Fitting a minibinder to a DUF4892 domain-containing protein

This site asked a small helical binder to cover two kinds of surface at once. One was a helical patch where tyrosine and small hydrophobic side chains lay among polar groups. The other was a set of strands and loops rich in arginine and lysine, whose charges are costly to bury without partners. The target was a DUF4892 domain-containing protein from a Gammaproteobacteria bacterium. All structures and binding effects described here were computed, and none was measured.

The target sequence, possibly one domain of the protein, was: MSKLIKALIFFVAALSFPVHGDVGQLDSFPGAELKDKSTEPARSHMLVLGALEKVDRELRPENYKILSAKKSSYTYYLPEARQTSEVFEYYLNQLETIGDIEFDCKGRACGSSSYWANKIFNNAVLYGPEQFQNYAVFRTSSGWWTVYIGQRATRKIYAHLNHYLVDQKADEERI

The starting binder was: QERSEEFLRDILRQLRAIVDMEGPLSDEKARQYFERTIAAARQEPGGGEITEEDYQQLREEFERMVEEARQ

Computed backbone of the complex, before any changes:
């Protein structure tokens, strides 16, 4: 093979990014500061697949899925972000290379910021004016990702990402 | 100084939103929500400070909100 062909093959291989299996790692938004990270088993976990609403005094997503997975959670402060939509597109562009969107919402259409922050994510930094919310859920070959972007009243922007690694063998046996 | 007042006012808005969301709260849940809200505010970059006096005032105000929601 010529040096040019070997260089082209190397360049293409360096651009091929499928990490097969379970660990889709996302590049963080530029200047992101990690505020919290956890990894723990999640059993009978409700993955929210719809906007939040309160019906008959109970919090209820329009749609959800119950799953068991290894859950990895990441919370970032984003000092370089100017708009929540900018951050949201940054993560969605990456996730679109490894999976399919199942649900998204923007702004007030997502529902109560207090419910997202305090009930769904149990993460008080995510509370803020509802017009700035962005939420998406992606299905990947190994599980799921969620992305929630919020802006506080102080205009500080935070991203909260969850990765769910699902045991595919167990799920296949159930189908 | 003006930032400190706006900062504390934003904390009160968040606490009010919790009570509006939950309605009546048990003392245990109210304490958990309060502590999580304060912890988040203390970690916020460029935010104002929460002095001991501020903390007690926020706590008293939140306790009033919770009691009002029980009635």
């Amino acid at each position: 093979m010529s040096k040019l062909i070997k260089a082209l093959i190397f360049f293409v291989a360096a651009l091929s990014f499928p990490v097969h299996g379970d660990v889709g790692q996302l590049d963080s938004f530029p200047g992101a500061e990690l505020k919290d990270k956890s990894t723990e088993p999640a059993r009978s976990h409700m993955l929210v697949l719809g906007a939040l609403e309160k019906v008959d005094r109970e919090l209820r997503p329009e749609n959800y899925k119950i799953l068991s997975a290894k859950k990895s959670s990441y919370t970032y402060y984003l000092p370089e972000a100017r708009q929540t939509s900018e951050v949201f597109e940054y993560y969605l562009n990456q996730l679109e290379t490894i999976g399919d969107i199942e649900f998204d919402c923007k702004g007030r259409a997502c529902g109560s910021s207090s419910y997202w922050a305090n009930k769904i994510f149990n993460n008080a930094v995510l509370y803020g004016p509802e017009q700035f919310q962005n939420y998406a859920v992606f299905r990947t070959s190994s599980g799921w990702w969620t992305v929630y972007i919020g802006q506080r009243a102080t205009r500080k922007i935070y991203a909260h990402l969850n990765h769910y690694l699902v045991d595919q063998k167990a799920d296949e046996e159930r189908i | 100084q003006e930032r400190s007042e706006e900062f504390l006012r934003d904390i009160l808005r968040q606490l009010r939103a919790i009570v509006d969301m939950e309605g009546p709260l048990s003392d245990e849940k109210a304490r958990q929500y309060f502590e999580r809200t304060i912890a988040a505010a203390r970690q916020e970059p460029g935010g104002g400070e929460i002095t001991e006096e501020d903390y007690q005032q926020l706590r008293e105000e939140f306790e009033r909100m919770v009691e009002e929601a029980r009635q």

The binder's first helix ran past target A153, Y127, N118 and K119, its second met target N122, A124 and V125, and the following loop reached target R152, T154, K156 and Y77. Each mutant was made from the incumbent, the best design up to that point, and compared with it. All changes were in the binder.

R36S+P45W ranked far worse than the starting design. Binder R36 had hydrogen-bonded to target N122, and P45 had rested against target Y77. Serine has much less reach than arginine, while tryptophan adds bulk and removes proline's restraint on the loop. The mutant could not be placed reliably on the target, so its new contacts were unknown.

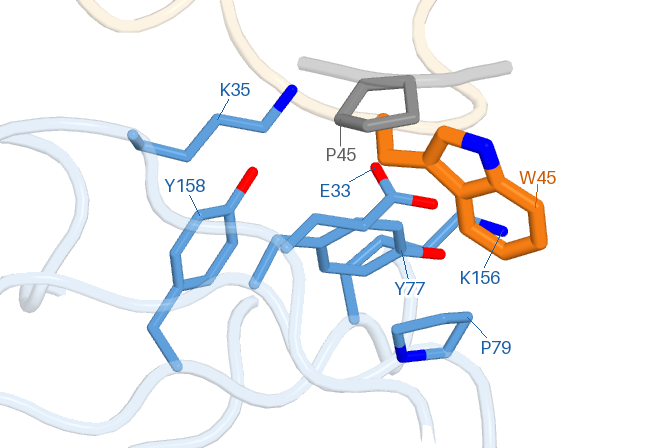
P45W laid onto the earlier design's pose near target K35, Y77 and K156, with the old side chain gray, the new one orange and target residues blue. Each close-up shows one of several predicted models, with close polar atoms joined by dashes; the description keeps to bonds found in a majority of the models.

Q14F+M21F was predicted to be severely damaging. Binder Q14 had hydrogen-bonded to target R152 and the A124 backbone while lying against Y127, and binder M21 had fitted against target S114, Y115 and K119. Phenylalanine offers neither glutamine's polar groups nor methionine's flexibility, and either loss might explain why no dependable complex emerged.

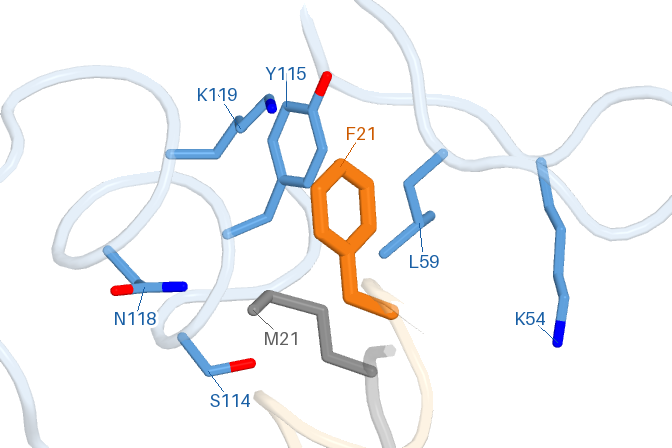
M21F near target S114, Y115, N118 and K119.

A17V+E44R also ranked far worse. Binder A17 had sat against target Y127, and E44 had formed a salt bridge with target R152 and a hydrogen bond with T154. The binding geometry became uncertain. Arginine would bring positive charge toward target R152 and K156, a likely source of repulsion, though the branched valine might also have crowded the tyrosine.

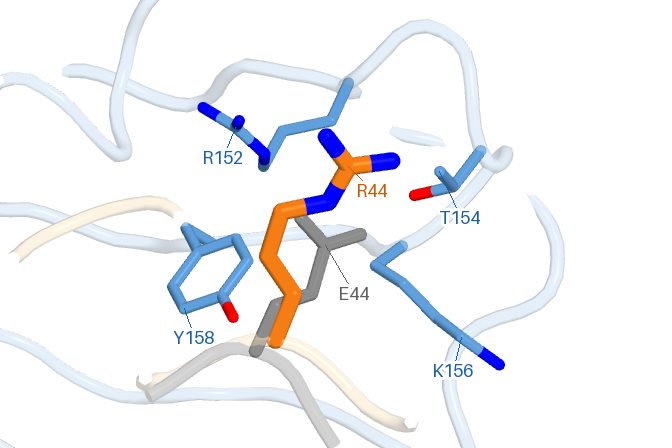
E44R laid onto the earlier design's pose near target R152, T154, K156 and Y158.

For I18M+A40H, the predicted damage was large. Binder I18 had touched target N118, and A40 had nestled against target A124 and V125. With no trustworthy placement to inspect, the cause was open, but a histidine ring might not have fitted where a methyl group had sufficed.

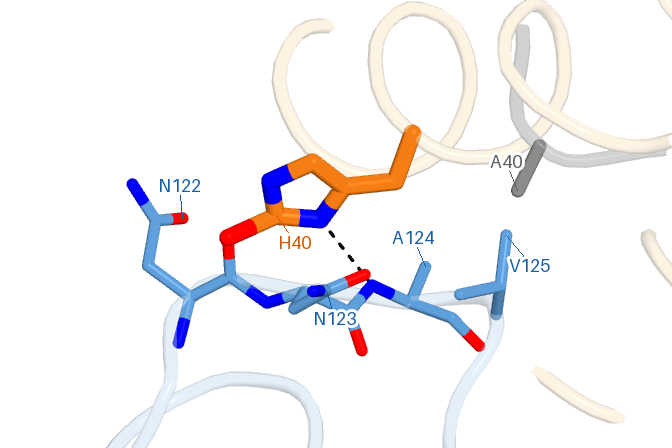
A40H near target N122, N123, A124 and V125.

R13Q+A40V ranked worse. Binder position 13 only grazed target Y127 before and after, and V40 kept alanine's contacts with target A124 and V125. However, binder I18 lost its contact with target N118. The extra bulk of valine may have nudged the helices out of position, although the glutamine's effect could not be separated.

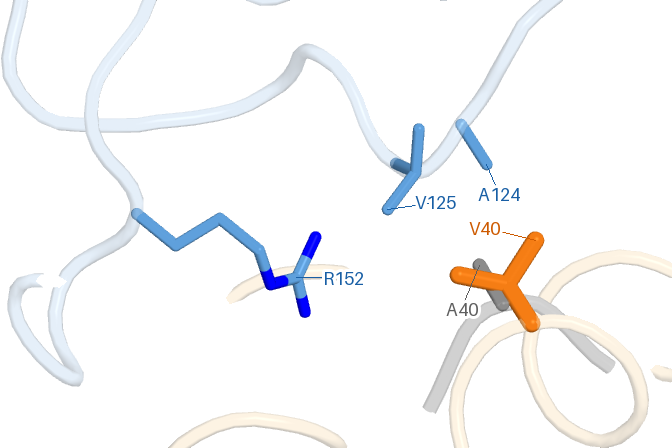
A40V near target A124, V125 and R152.

M21Y+P45I fell far down the ranking, and its complex could not be modelled with confidence. Tyrosine replaced the pliable binder methionine beside target S114, Y115 and K119, and isoleucine replaced the proline beside target Y77. A rigid ring may have suited position 21 poorly, as with phenylalanine, but both mutants carried another suspect change.

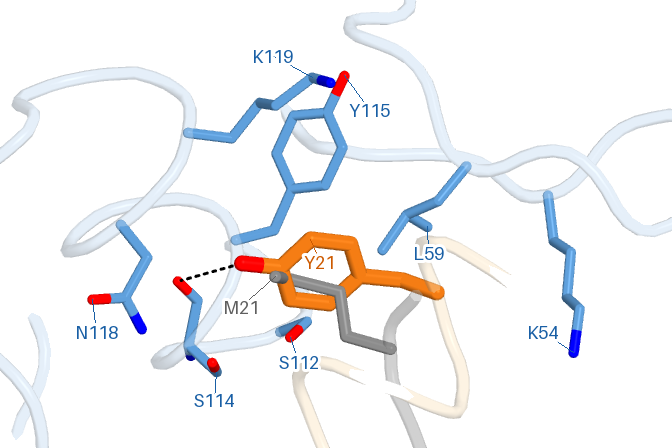
M21Y near target S114, Y115, N118 and K119.

R36Y+E44M was predicted to be highly damaging. It removed the binder arginine that bonded to target N122 and the carboxylate that engaged target R152 and T154. Methionine has roughly glutamate's length but cannot balance a positive charge. No reliable arrangement was found, leaving each change's share unclear.

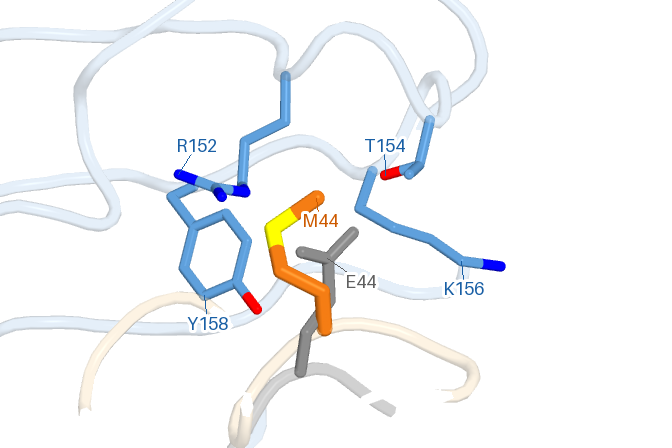
E44M laid onto the earlier design's pose near target R152, T154, K156 and Y158.

F7H+R13D ranked better and became the incumbent. Binder F7 had made no lasting target contact, H7 just brushed target T154, and position 13 stayed at the fringe of target Y127. These contacts explained little. Exchanging arginine for aspartate made the binder more negative, which may have suited the basic site.

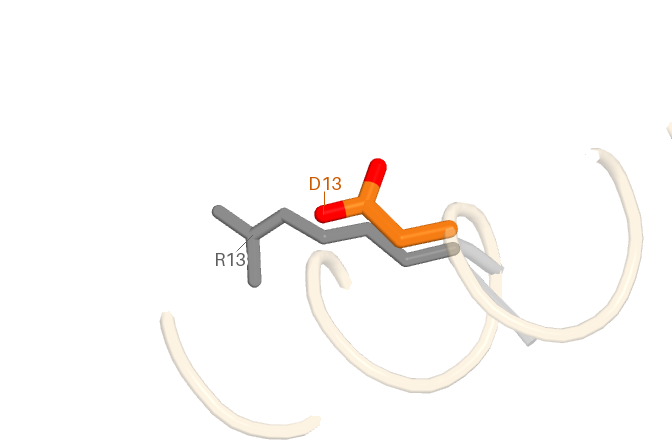
R13D, with no target residue close enough to be drawn.

Q14V+P45W ranked far below the new incumbent. Valine could not reproduce binder Q14's hydrogen bonds to target A124 and R152, and tryptophan again displaced the proline next to target Y77. The placement was unreliable, and either change could have been responsible.

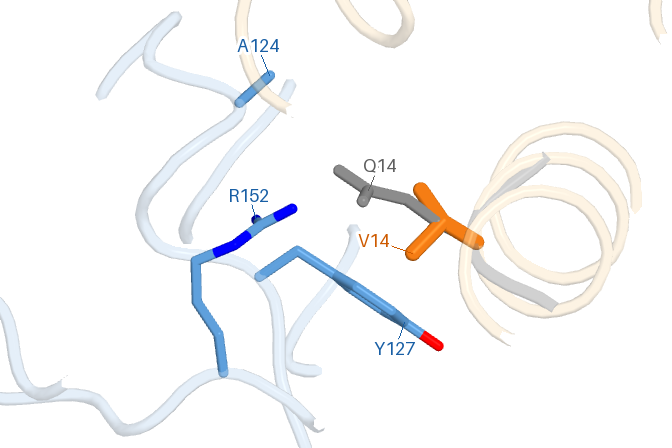
Q14V laid onto the earlier design's pose near target A124, Y127 and R152.

With Q14L+A40D, the prediction was again one of severe damage, and no credible complex resulted. Leucine approximated the size of binder Q14 but could not hydrogen-bond to the target. Aspartate brought a charge to where binder A40 had met the nonpolar target residues A124 and V125, which probably carried a cost in lost hydration.

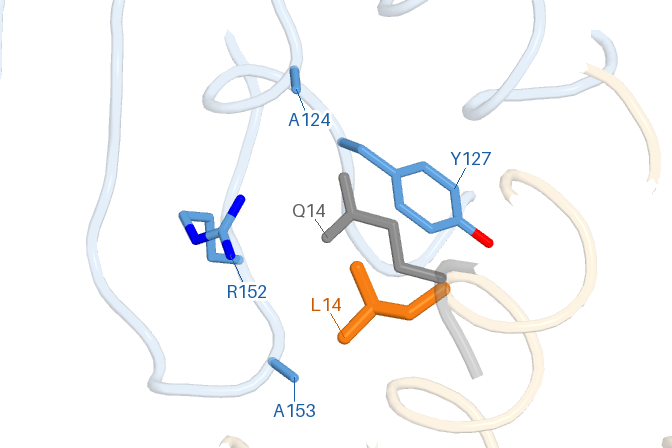
Q14L near target A124, Y127, R152 and A153.

I11A+E44D was predicted to be strongly advantageous and took over as incumbent. Binder position 11 had no persistent target contact in either form. The shorter D44 kept the hydrogen bond to target T154 and the contact with K156, and added a hydrogen bond to Y158. Target R152 lost its bonds to binder positions 44 and 14 but formed a salt bridge with binder D10, while binder E6 and H7 settled against target T154. The smaller side chains may have let the first helix seat more closely there.

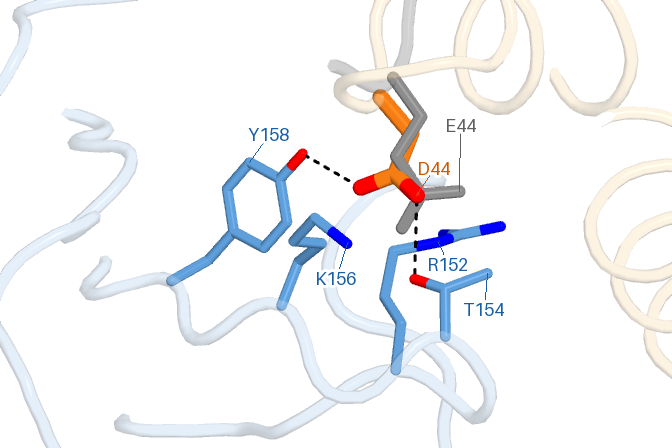
E44D near target R152, T154, K156 and Y158.

R3E+Q14H ranked worse. Binder position 3 stayed clear of the target. H14 exchanged glutamine's hydrogen bond to the target A124 backbone for one to target N118, and lay against A124 and Y127. Elsewhere, binder H7 and D10 lost contact with target T154, and P45 with target K156, which suggested a loosening at that end of the interface.

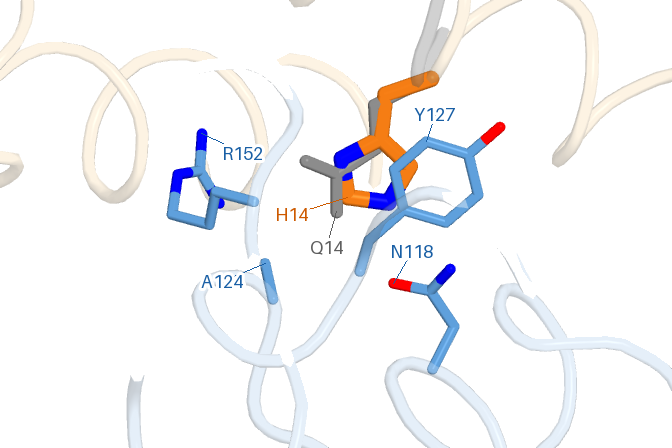
Q14H near target N118, A124, Y127 and R152.

D44L+P45A was predicted to be damaging. Binder L44 touched target V125, R152 and Y158 but gave up aspartate's hydrogen bonds. A45 stayed against target Y77, left K156 and bonded to Y158 through its backbone. Binder Q14 regained its bond to target R152, while binder D10 and Y33 parted from target A153 and N118, respectively. The new contacts apparently did not repay these losses.

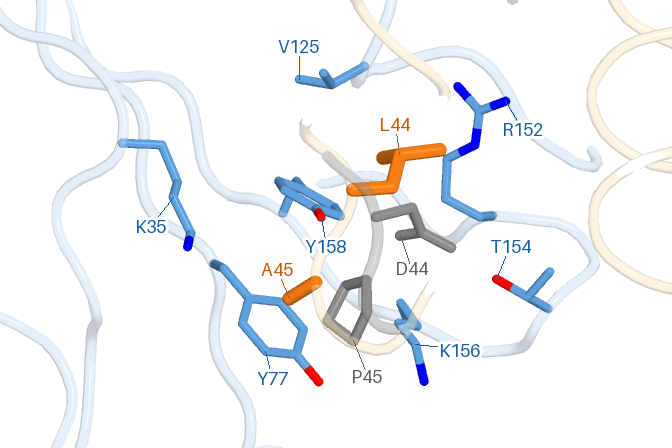
D44L+P45A near target Y77, V125, R152, T154, K156 and Y158.

K29Y+A40K ranked much worse and yielded no dependable placement. Binder K29 had made no regular contact with the target. Suspicion therefore leaned toward the long, charged lysine at position 40, where alanine had fitted against target A124 and V125.

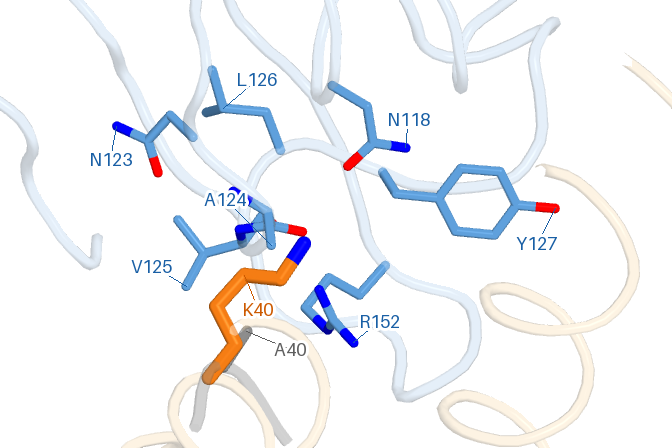
A40K laid onto the earlier design's pose near target A124, V125 and R152.

D10A+I18V was predicted to be tolerated, ranking about level with the incumbent, which was kept. Binder A10 lost the salt bridge to target R152 and only skimmed A153 and T154, while V18 made glancing contact with target S114 and N118. Binder Q14 recovered its hydrogen bond to target R152, perhaps compensating. A salt bridge can thus appear in a model without being indispensable.

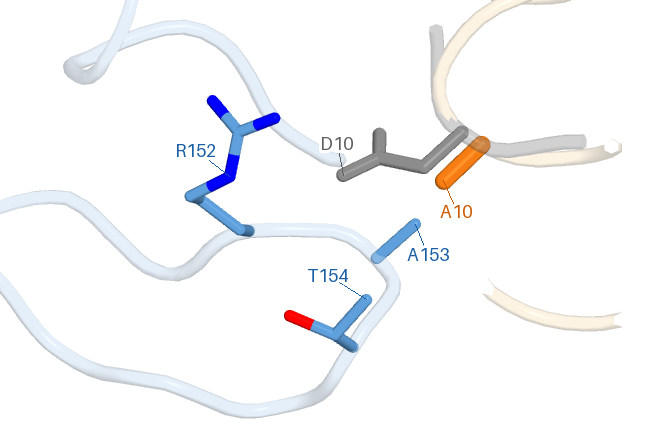
D10A near target R152, A153 and T154.

D13E+A40K ranked far worse, with its binding geometry again unresolved. Binder D13 had been only marginally in touch with target Y127, and glutamate preserved its charge. Lysine at binder position 40 had now accompanied two different, seemingly mild changes with the same result, strengthening the inference that it did not fit against target A124 and V125.

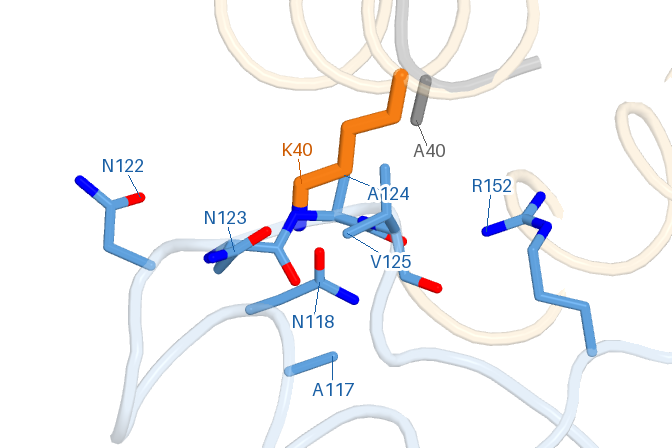
A40K laid onto the earlier design's pose near target N118, A124, V125 and R152.

E6Q+D44E was predicted to do major damage. Binder E44 recovered its salt bridge with target R152 and still bonded to T154, but lost the bond to Y158. Binder Q6 kept only a faint contact with target T154 and D10 lost its own, although D13 gained a hydrogen bond to target Y127. Together with I11A+E44D, this suggested that side-chain length mattered at position 44, though neutralizing E6 may have contributed.

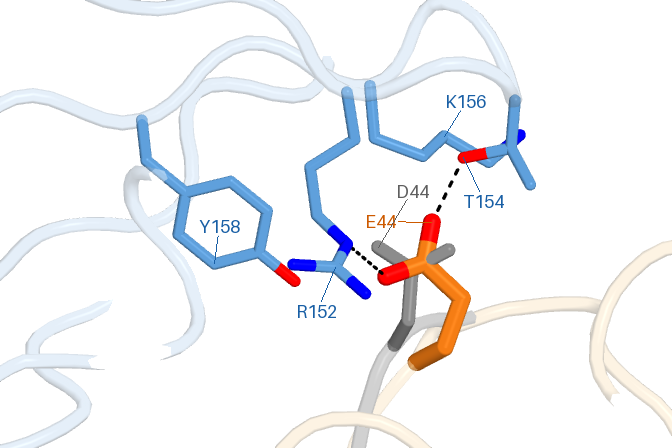
D44E near target R152, T154, K156 and Y158.

Q14H+G48E ranked better and replaced the incumbent. Binder H14 again traded the bond to the target A124 backbone for one to N118 and lay against A124 and Y127. Position 48 made no stable target contact before or after. Since the same histidine had ranked worse alongside R3E, the accompanying change evidently mattered. E48 might have influenced loop shape or long-range attraction, but the contacts did not show how.

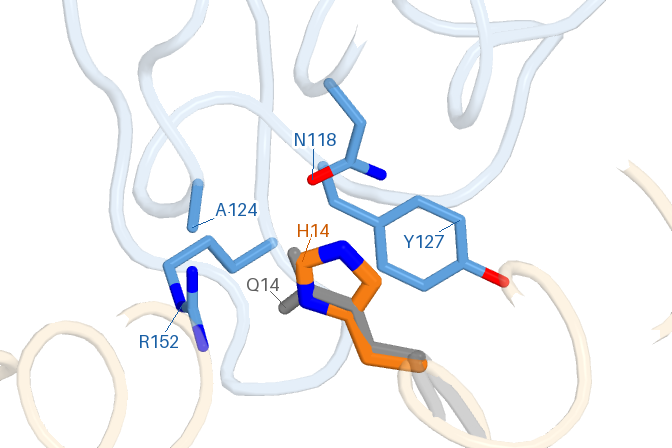
Q14H near target N118, A124, Y127 and R152.

That mutant was the best overall. It carried F7H+I11A+R13D+Q14H+E44D+G48E, ranked far better than the start and had a confidently predicted interface. In this model, binder D10 and D44 both formed salt bridges with target R152, and binder E6 formed one with target R155.

Its sequence was: QERSEEHLRDALDHLRAIVDMEGPLSDEKARQYFERTIAAARQDPGGEEITEEDYQQLREEFERMVEEARQ

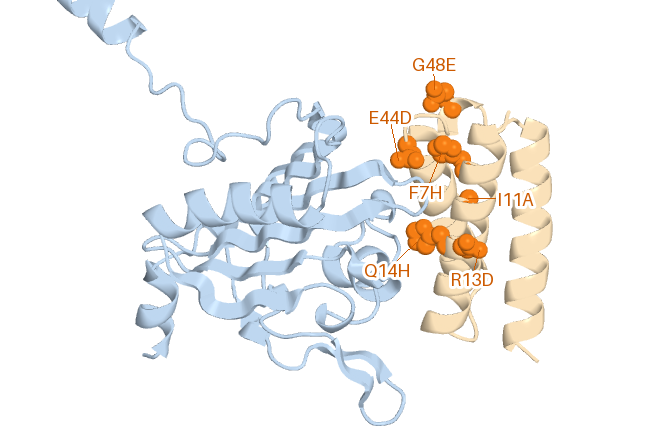
The whole final complex, with the target pale blue, the binder pale orange and side chains that differ from the start as orange spheres.

Because changes came in pairs, the lessons for single positions remained inferences. The predictions favored acidic binder residues facing the target's basic strands, especially a short aspartate at 44 that could bond to target T154 and Y158. Mutants with glutamate there ranked lower, and those introducing arginine, methionine or leucine also lost ground. Binder E6 and D10 added complementary charge, although D10 could be given up in one pairing. Binder position 14 favored a polar side chain, glutamine or histidine depending on context, over phenylalanine, valine or leucine.

Against the helical patch, the predictions favored alanine at binder 40, beside target A124 and V125, and disfavored anything larger or charged that was tried. They also supported keeping a small residue at binder 17 against target Y127, an aliphatic one at 18 against N118, flexible methionine at 21 against Y115, arginine at 36 for N122 and proline at 45 against Y77. Binder E22 and Y33, which met target K119 and N118, went untested. Overall, the predictions favored compact side chains and well-placed polar groups, and argued against added bulk in close contacts or positive charge near target R152 and K156.